# Nanobody design against Immunity protein 8

The target, Immunity protein 8: MNIELLGISSDQLEPSDSGYPEDFENFDVLIELDLCFENHQADSVFFEFYVASPNAVSCRPINCFSPPTLVIEEFDWNVIKNRVAKLLVHANGSNSWTDVATKLSGQIRPVNLSCFPW

The starting nanobody, numbered sequentially along its chain: EVQLLESGGGEVQPGGSLRLSCAASGFVVDFEAMSWYRQAPGKQREWVSTITVLGGIKYAESVKGRFTISRDNAKNTLYLQMSSLRAEDTAVYYCAKSSFSSKGPPSYRQRYWGQGTLVTVKP

Folding the sequences together gives this model.
Amino acid sequence: MNIELLGISSDQLEPSDSGYPEDFENFDVLIELDLCFENHQADSVFFEFYVASPNAVSCRPINCFSPPTLVIEEFDWNVIKNRVAKLLVHANGSNSWTDVATKLSGQIRPVNLSCFPW
Amino acid sequence: EVQLLESGGGEVQPGGSLRLSCAASGFVVDFEAMSWYRQAPGKQREWVSTITVLGGIKYAESVKGRFTISRDNAKNTLYLQMSSLRAEDTAVYYCAKSSFSSKGPPSYRQRYWGQGTLVTVKP
Repeated sequence: MNIELLGISSDQLEPSDSGYPEDFENFDVLIELDLCFENHQADSVFFEFYVASPNAVSCRPINCFSPPTLVIEEFDWNVIKNRVAKLLVHANGSNSWTDVATKLSGQIRPVNLSCFPW
Repeated sequence: EVQLLESGGGEVQPGGSLRLSCAASGFVVDFEAMSWYRQAPGKQREWVSTITVLGGIKYAESVKGRFTISRDNAKNTLYLQMSSLRAEDTAVYYCAKSSFSSKGPPSYRQRYWGQGTLVTVKP
């Protein structure tokens, strides 16, 4: 089954679905994705990843595991959507959310990991 | 506040065409999946078409090849171009969006509807 994007936003931006960080070149924001299998829009699952500038990544705490992050020079929703589109193609043909999460591991992650037995 | 305002309905001859519009406010149309539904007199509301954030498009079998969903992000507006209209297409047409909220775990779905626009295909 193919994966479809039902929504994309960040609670750290205002408005959450179209806002921009105060500094377009220095940001580190959490993006949330509402994903479904095609024709199963009632059974969606949320995924997340960070979008950060190179400078913001260099300022993250050392000695910590890094969360899934897309690094871009300038915050741009069209760039973010295009990268998500390319990423979701790799999960097409999946039959379970566990399979999707496994295929996309390291690039995006489910918001509620307790719902996915590993 | 979310608002959806449908327009463009009216009376049309069989085989004719109409273009429905849904002006949106309170959100940006290309950040959420948007849908058209319809409800004929005495029937349940039925799904017509959906356009997703990344531009994926789906149609109900009854309208494939005759209806085209689209959006204009600059005008924040969803469209339904209807052609080859038939008597069974007579209905009130609604645009809809699913709520997308990351506030509170887990986010839940809530659907918003417009007031609808009437399409009548003359017998």

All structures and binding outcomes here are computed predictions, and none comes from an experiment.

## CDR3 and the target's Phe46

Phe100, in the binder's CDR3 loop, rests against the target's Phe46. What would you expect Phe100→Met to do to binding?

Essentially no change is predicted, and the starting design remains the parent sequence. Methionine only grazes the target's Asp34 and Phe46, so at this stage another greasy side chain seems an adequate substitute.

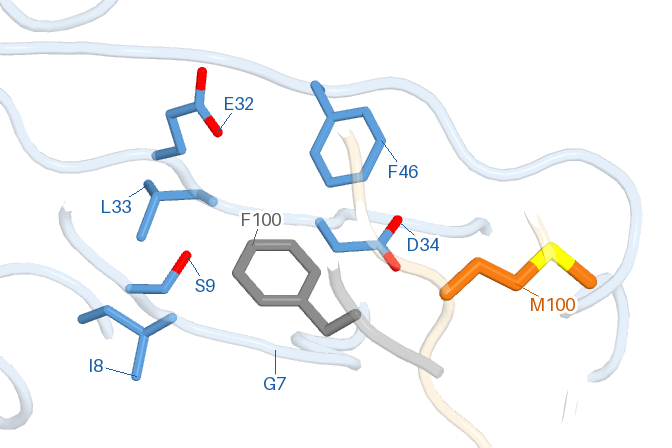
Phe100→Met near the target's Asp34 and Phe46, with the old side chain gray, the new one orange and target residues blue. In every panel, a dashed line is a polar contact in that particular model; the description keeps to bonds found in a majority of the models.

Ser107, also in CDR3, has no consistent contact with the target. Would binding be better or worse after Ser107→Ala?

Worse, the model predicts, so serine stays. The candidate cannot be placed reliably on the target, and the contacts do not explain the loss.

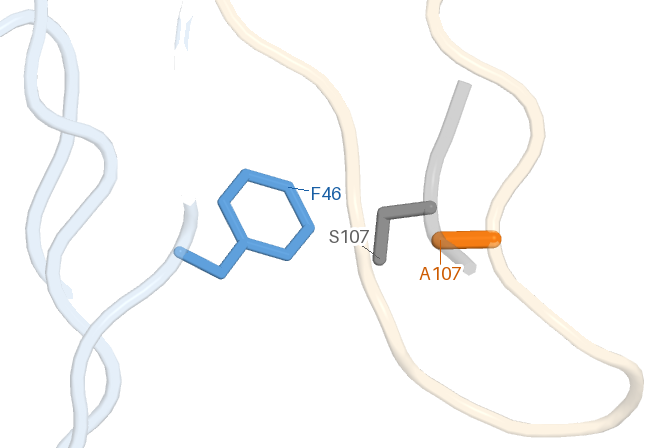
Ser107→Ala beside the target's Phe46.

## CDR1 and CDR2 around the target's first strand

Leu54 in CDR2 lies against the target's Leu5 and the helix residues Lys81 and Ala85. What is the outcome of Leu54→Asp?

Predicted binding falls, and the swap is dropped. No dependable bound arrangement emerges. A carboxylate is probably costly to strip of water on this largely nonpolar patch, even with a lysine nearby.

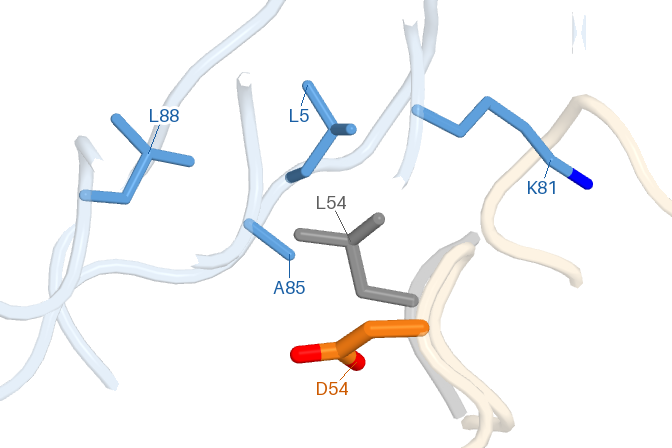
Leu54→Asp among the target's Leu5, Lys81, Ala85 and Leu88.

Ala33 in CDR1 touches the target's Leu6, and their backbones share a hydrogen bond. Does Ala33→Gln tighten or loosen the modelled complex?

It loosens it, so alanine stays. The model is unsure where this candidate sits. A longer side chain plausibly has trouble fitting where two backbones come so close.

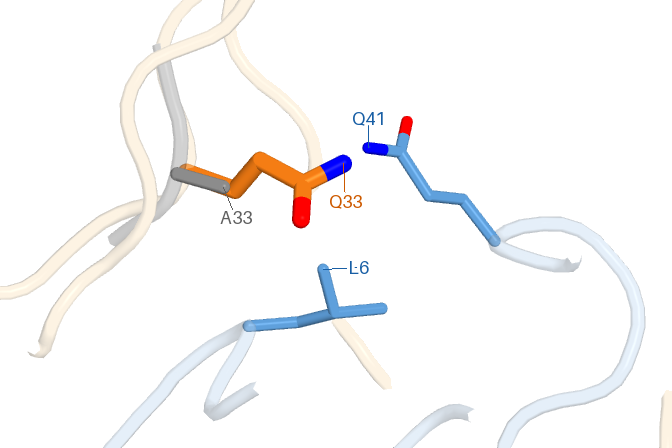
Ala33→Gln laid onto the earlier design's pose, by the target's Leu6 and Gln41.

Val28 in CDR1 touches the target's Ser18 and hydrogen-bonds through its backbone to the target's Asp17. Would a Val28→Ser candidate beat the parent sequence?

Most likely, yes: predicted binding improves, and this becomes the parent sequence. Ser28 keeps the backbone bond and adds a hydrogen bond to Ser18, suggesting that a hydroxyl suits this polar target loop. The binder's Glu32 also no longer sits close to the like-charged Asp17, which may help.

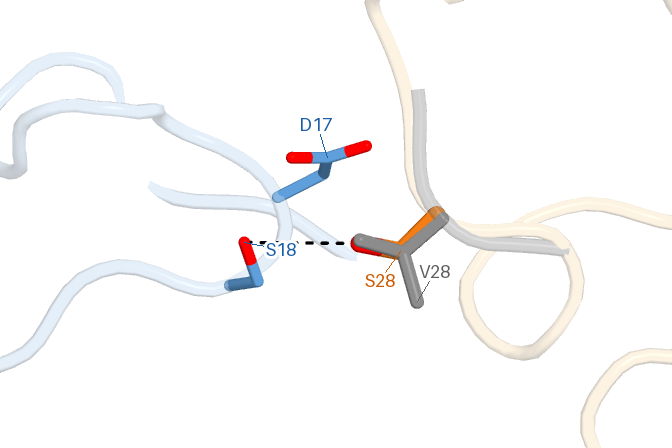
Val28→Ser beside the target's Asp17 and Ser18.

The binder's Leu54 still meets the target's Leu5, Lys81 and Ala85. Does Leu54→Gly raise binding?

No, it lowers predicted binding sharply, and leucine stays. The model finds no convincing placement. Glycine leaves nothing to cover the nonpolar patch and may also make CDR2 floppier.

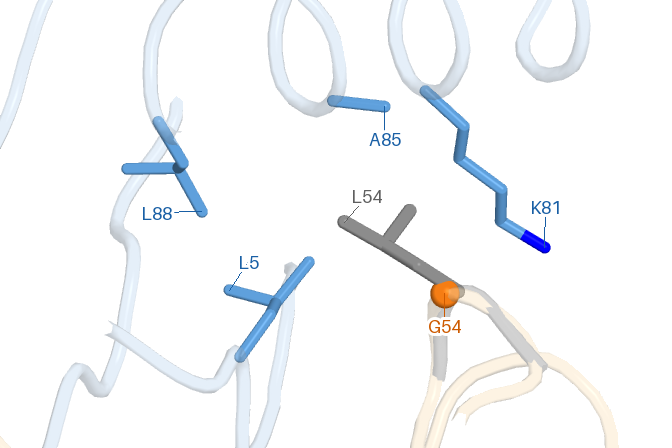
Leu54→Gly laid onto the earlier design's pose, by the target's Leu5, Lys81 and Ala85.

Lys58 in CDR2 forms salt bridges with the target's Glu4 and Glu38. What would you anticipate from Lys58→Arg?

Predicted binding is about the same, so the parent sequence stands. Arginine keeps the bridge to Glu4 and trades Glu38 for a hydrogen bond to the target's Asn39. Either positive side chain appears to serve beside this acidic patch.

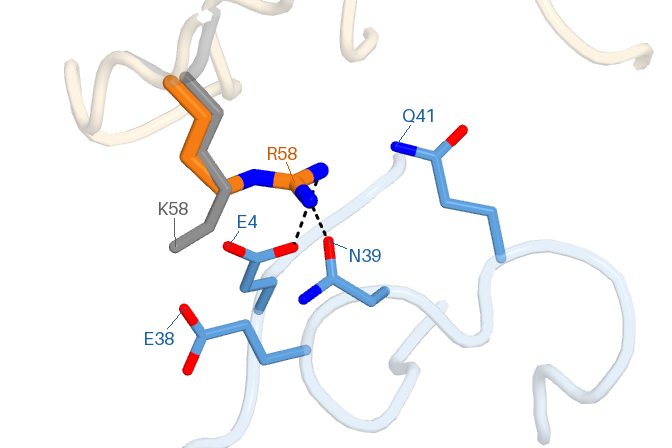
Lys58→Arg near the target's Glu4, Glu38 and Asn39.

The binder's Glu32, in CDR1, only brushes the target's Leu6 and Gly7. Would the nanobody bind better or worse after Glu32→Ser?

Better, by the prediction, and the swap joins Ser28 in the parent sequence. Serine touches the same residues just as lightly, while the binder's Arg111 gains a hydrogen bond to the target's Gln41. The local contacts explain little, but a small, neutral residue may be easier to bring up to an acidic target.

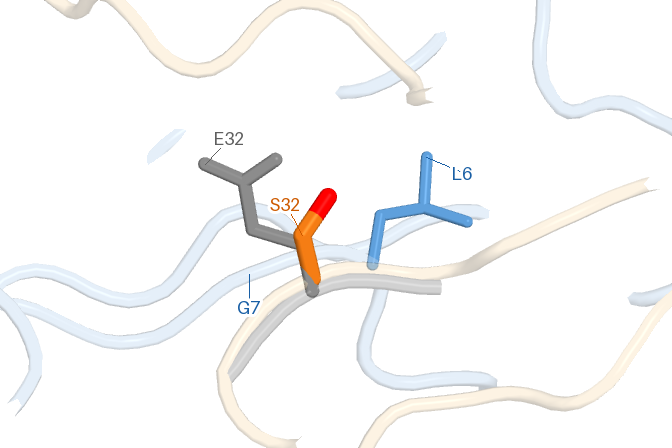
The binder's Glu32→Ser beside the target's Leu6 and Gly7.

Phe31 in CDR1 nestles among the target's Ile8, Asp17, Ser18, Trp77 and Lys81, pairing its backbone with that of Ile8. What does Phe31→Lys do to binding?

It brings a large predicted reduction and is discarded. No trustworthy complex results. Lysine probably cannot fill the pocket as the flat ring does, and it would bring a positive charge toward Lys81.

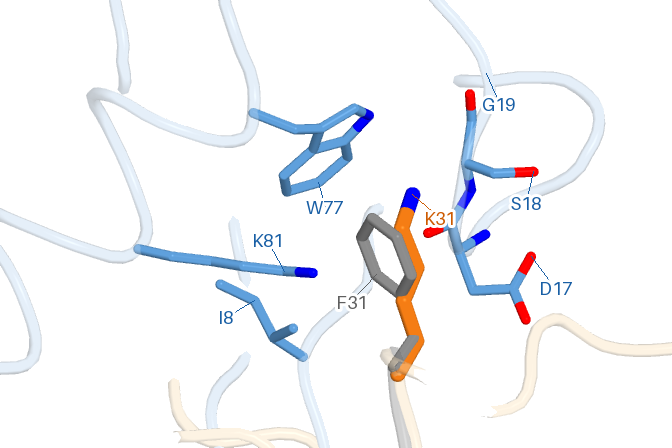
Phe31→Lys laid onto the earlier design's pose, among the target's Ile8, Asp17, Trp77 and Lys81.

## CDR3 across the target's sheet

Ser98 in CDR3 makes no lasting contact with the target. In the model, does Ser98→Tyr tighten or loosen the complex?

It tightens it greatly, and Tyr98 is carried forward. The tyrosine lies against the target's Leu6 and Asp34 and hydrogen-bonds to Asp34, apparently filling a gap that serine cannot span. The binder's Phe100 now also reaches the target's Glu32 and Leu33, and the binder's Thr52 hydrogen-bonds to the target's Glu4. In exchange, the binder loses the Ser28 backbone bond and the Arg111 hydrogen bond.

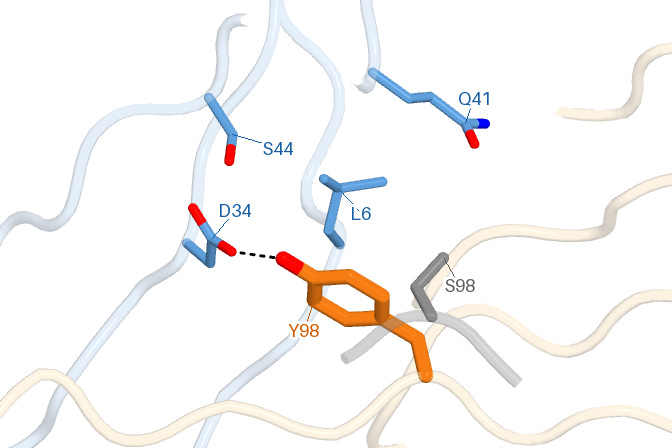
Ser98→Tyr near the target's Leu6, Asp34, Gln41 and Ser44.

Ser102 in CDR3 hydrogen-bonds to the target's Glu32 through both backbone and side chain, and touches the target's Phe46 and Val111. Would Ser102→Ile outdo the parent sequence?

Probably not; it is predicted to fall short and is set aside. Isoleucine touches all three residues but makes neither hydrogen bond. The binder's Lys103 also loses a salt bridge to the target's Glu48, while gaining contact with Asp11. Extra nonpolar bulk seems a poor trade for a hydroxyl next to a carboxylate.

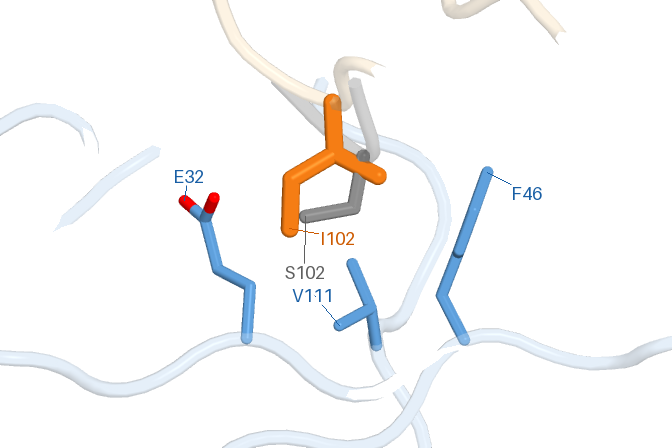
Ser102→Ile among the target's Glu32, Phe46 and Val111.

Arg109 in CDR3 forms a salt bridge with the target's Asp34, hydrogen-bonds to its Ser44 backbone and side chain, and leans on its Phe46. Does Arg109→Gln raise binding?

No, computed binding drops steeply, so arginine stays. Glutamine instead bonds to the backbone of the target's Gln41 and touches neighboring Ala42. Other CDR3 contacts rearrange, with Ser102 losing its backbone bond. Arginine's charge and reach probably anchor the loop.

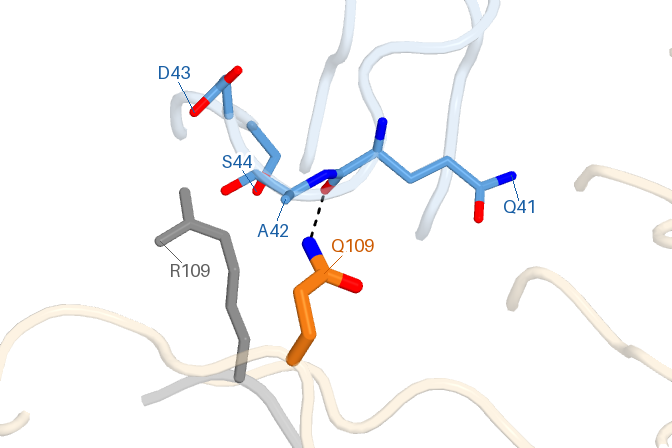
Arg109→Gln, with the old binder laid onto the new pose, near the target's Gln41, Ala42 and Ser44.

## The strand edge at Leu5 and Leu6

The binder's Leu54 now contacts the target's Leu5 and Ala85. What outcome would you expect from Leu54→Thr?

A decline is predicted, and leucine is retained. Threonine keeps both contacts and adds hydrogen bonds to the target's Glu4 and the Leu5 backbone. However, the binder's Phe31 loses its hold on the target's Ile8, and the binder's Asp30 loses a backbone bond to the target's Lys81. Taken with aspartate and glycine, this suggests that a sizeable hydrophobic side chain here helps seat the binder.

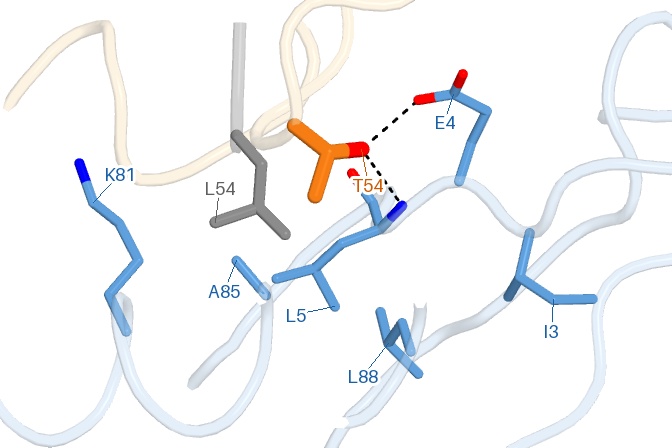
Leu54→Thr near the target's Glu4, Leu5 and Ala85.

The binder's Ala33 remains against the target's Leu6, backbone bonded to backbone. Is binding better or worse after Ala33→Tyr?

Worse in the model, so the parent sequence stands. Tyrosine touches the target's Glu4, Leu6 and Gln41 and hydrogen-bonds to Gln41, but backbone pairing with the target's Leu6 and Ile8 disappears. As with glutamine, bulk seems to keep CDR1 from lying along the strand.

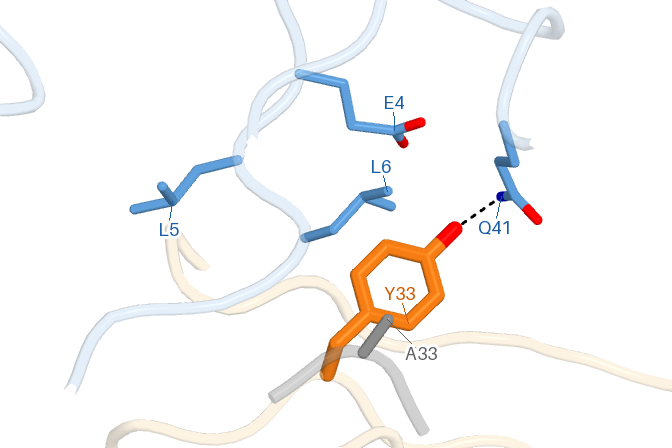
Ala33→Tyr beside the target's Glu4, Leu6 and Gln41.

## Around the target's Gly7 and Glu32

The binder's Phe100 now spreads over the target's Gly7, Ile8, Glu32, Leu33, Asp34 and Phe46. What is the result of Phe100→Asn?

Predicted binding is reduced, and phenylalanine stays. Asparagine hydrogen-bonds to the target's Ser44 but keeps only Phe46 of the old partners. Methionine is tolerated in the starting design, so the likely need is for a large nonpolar surface, which a short amide lacks.

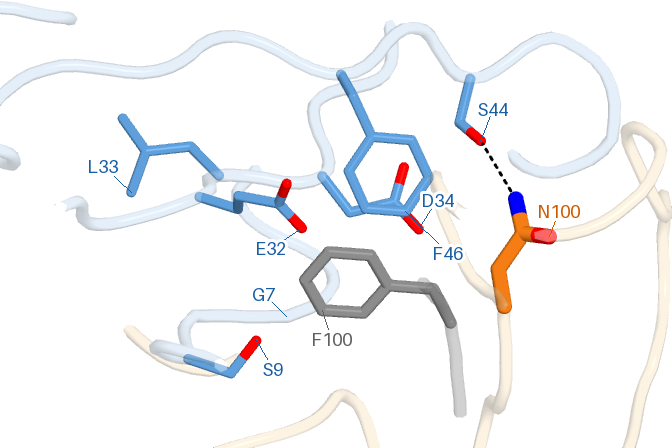
Phe100→Asn near the target's Gly7, Asp34, Ser44 and Phe46.

The binder's Ser32 skims the target's Leu6 and Gly7. Does Ser32→Tyr tighten or loosen the computed complex?

It loosens it considerably, and serine is kept. Tyrosine reaches the target's Asp17, the binder's Ser28 regains its backbone bond, and the binder's Phe100 leaves the target's Leu33. These modest shifts do not explain so large a loss, though both this result and the one with glutamate suggest a preference for a small residue.

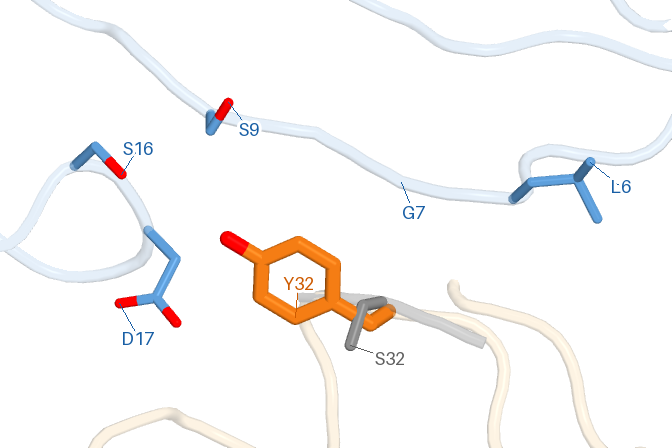
The binder's Ser32→Tyr near the target's Leu6, Gly7 and Asp17.

The binder's Ser102 still hydrogen-bonds to the target's Glu32 and touches its Phe46 and Val111. Would Ser102→Gly beat the parent sequence?

Probably not; it is predicted to fall far short and is not adopted. Glycine retains only the backbone bond to Glu32, and the binder's Lys103 again loses its bridge to the target's Glu48. Both replacements lack the hydroxyl, and glycine also gives up the packing, which may be why it costs more.

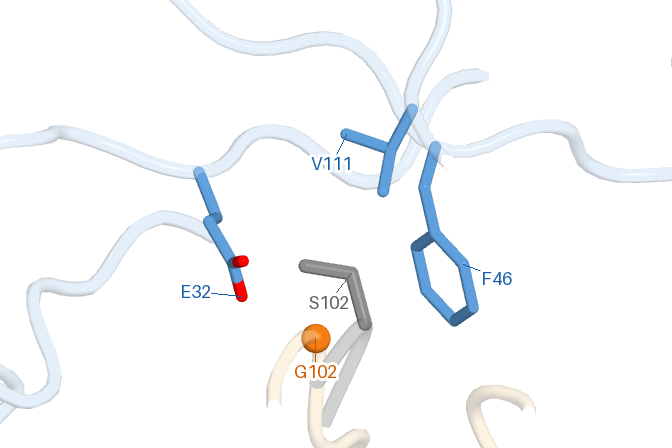
Ser102→Gly among the target's Glu32, Phe46 and Val111.

## The whole interface

The best candidate carries Val28→Ser + Glu32→Ser + Ser98→Tyr. It is predicted to bind far better than the starting design, and its interface is modelled with confidence.

Its sequence: EVQLLESGGGEVQPGGSLRLSCAASGFSVDFSAMSWYRQAPGKQREWVSTITVLGGIKYAESVKGRFTISRDNAKNTLYLQMSSLRAEDTAVYYCAKYSFSSKGPPSYRQRYWGQGTLVTVKP

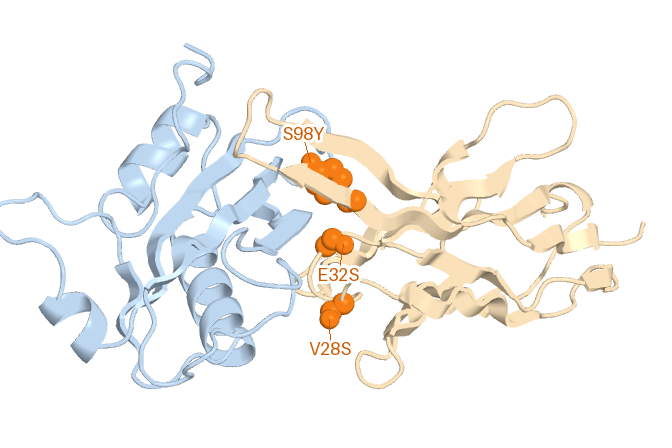
The final complex, with the target pale blue, the binder pale orange and side chains that differ from the start as orange spheres.

The predictions favor a binder whose residues 31, 33 and 53 pair their backbones with the target's first strand. Around that pairing they prefer an aromatic Phe31, a tiny Ala33 and a hydrophobic Leu54, with a hydroxyl at 28 and a small, neutral residue at 32. Binder position 58 accepts lysine or arginine.

In CDR3, they favor Tyr98 reaching the target's Leu6 and Asp34, and a large nonpolar residue at 100 covering the sheet. The binder's Ser102 supplies a hydroxyl for the target's Glu32, and Arg109 supplies a long, positive side chain for the target's Asp34 and Ser44.

The swaps to avoid, on these predictions, put charged or small polar groups at the binder's hydrophobic anchors, add bulk at 32 or 33, place glycine at 54 or 102, or remove the Arg109 charge or the hydroxyl of Ser102 or Ser107. New side-chain hydrogen bonds do not appear to repay the loss of backbone pairing.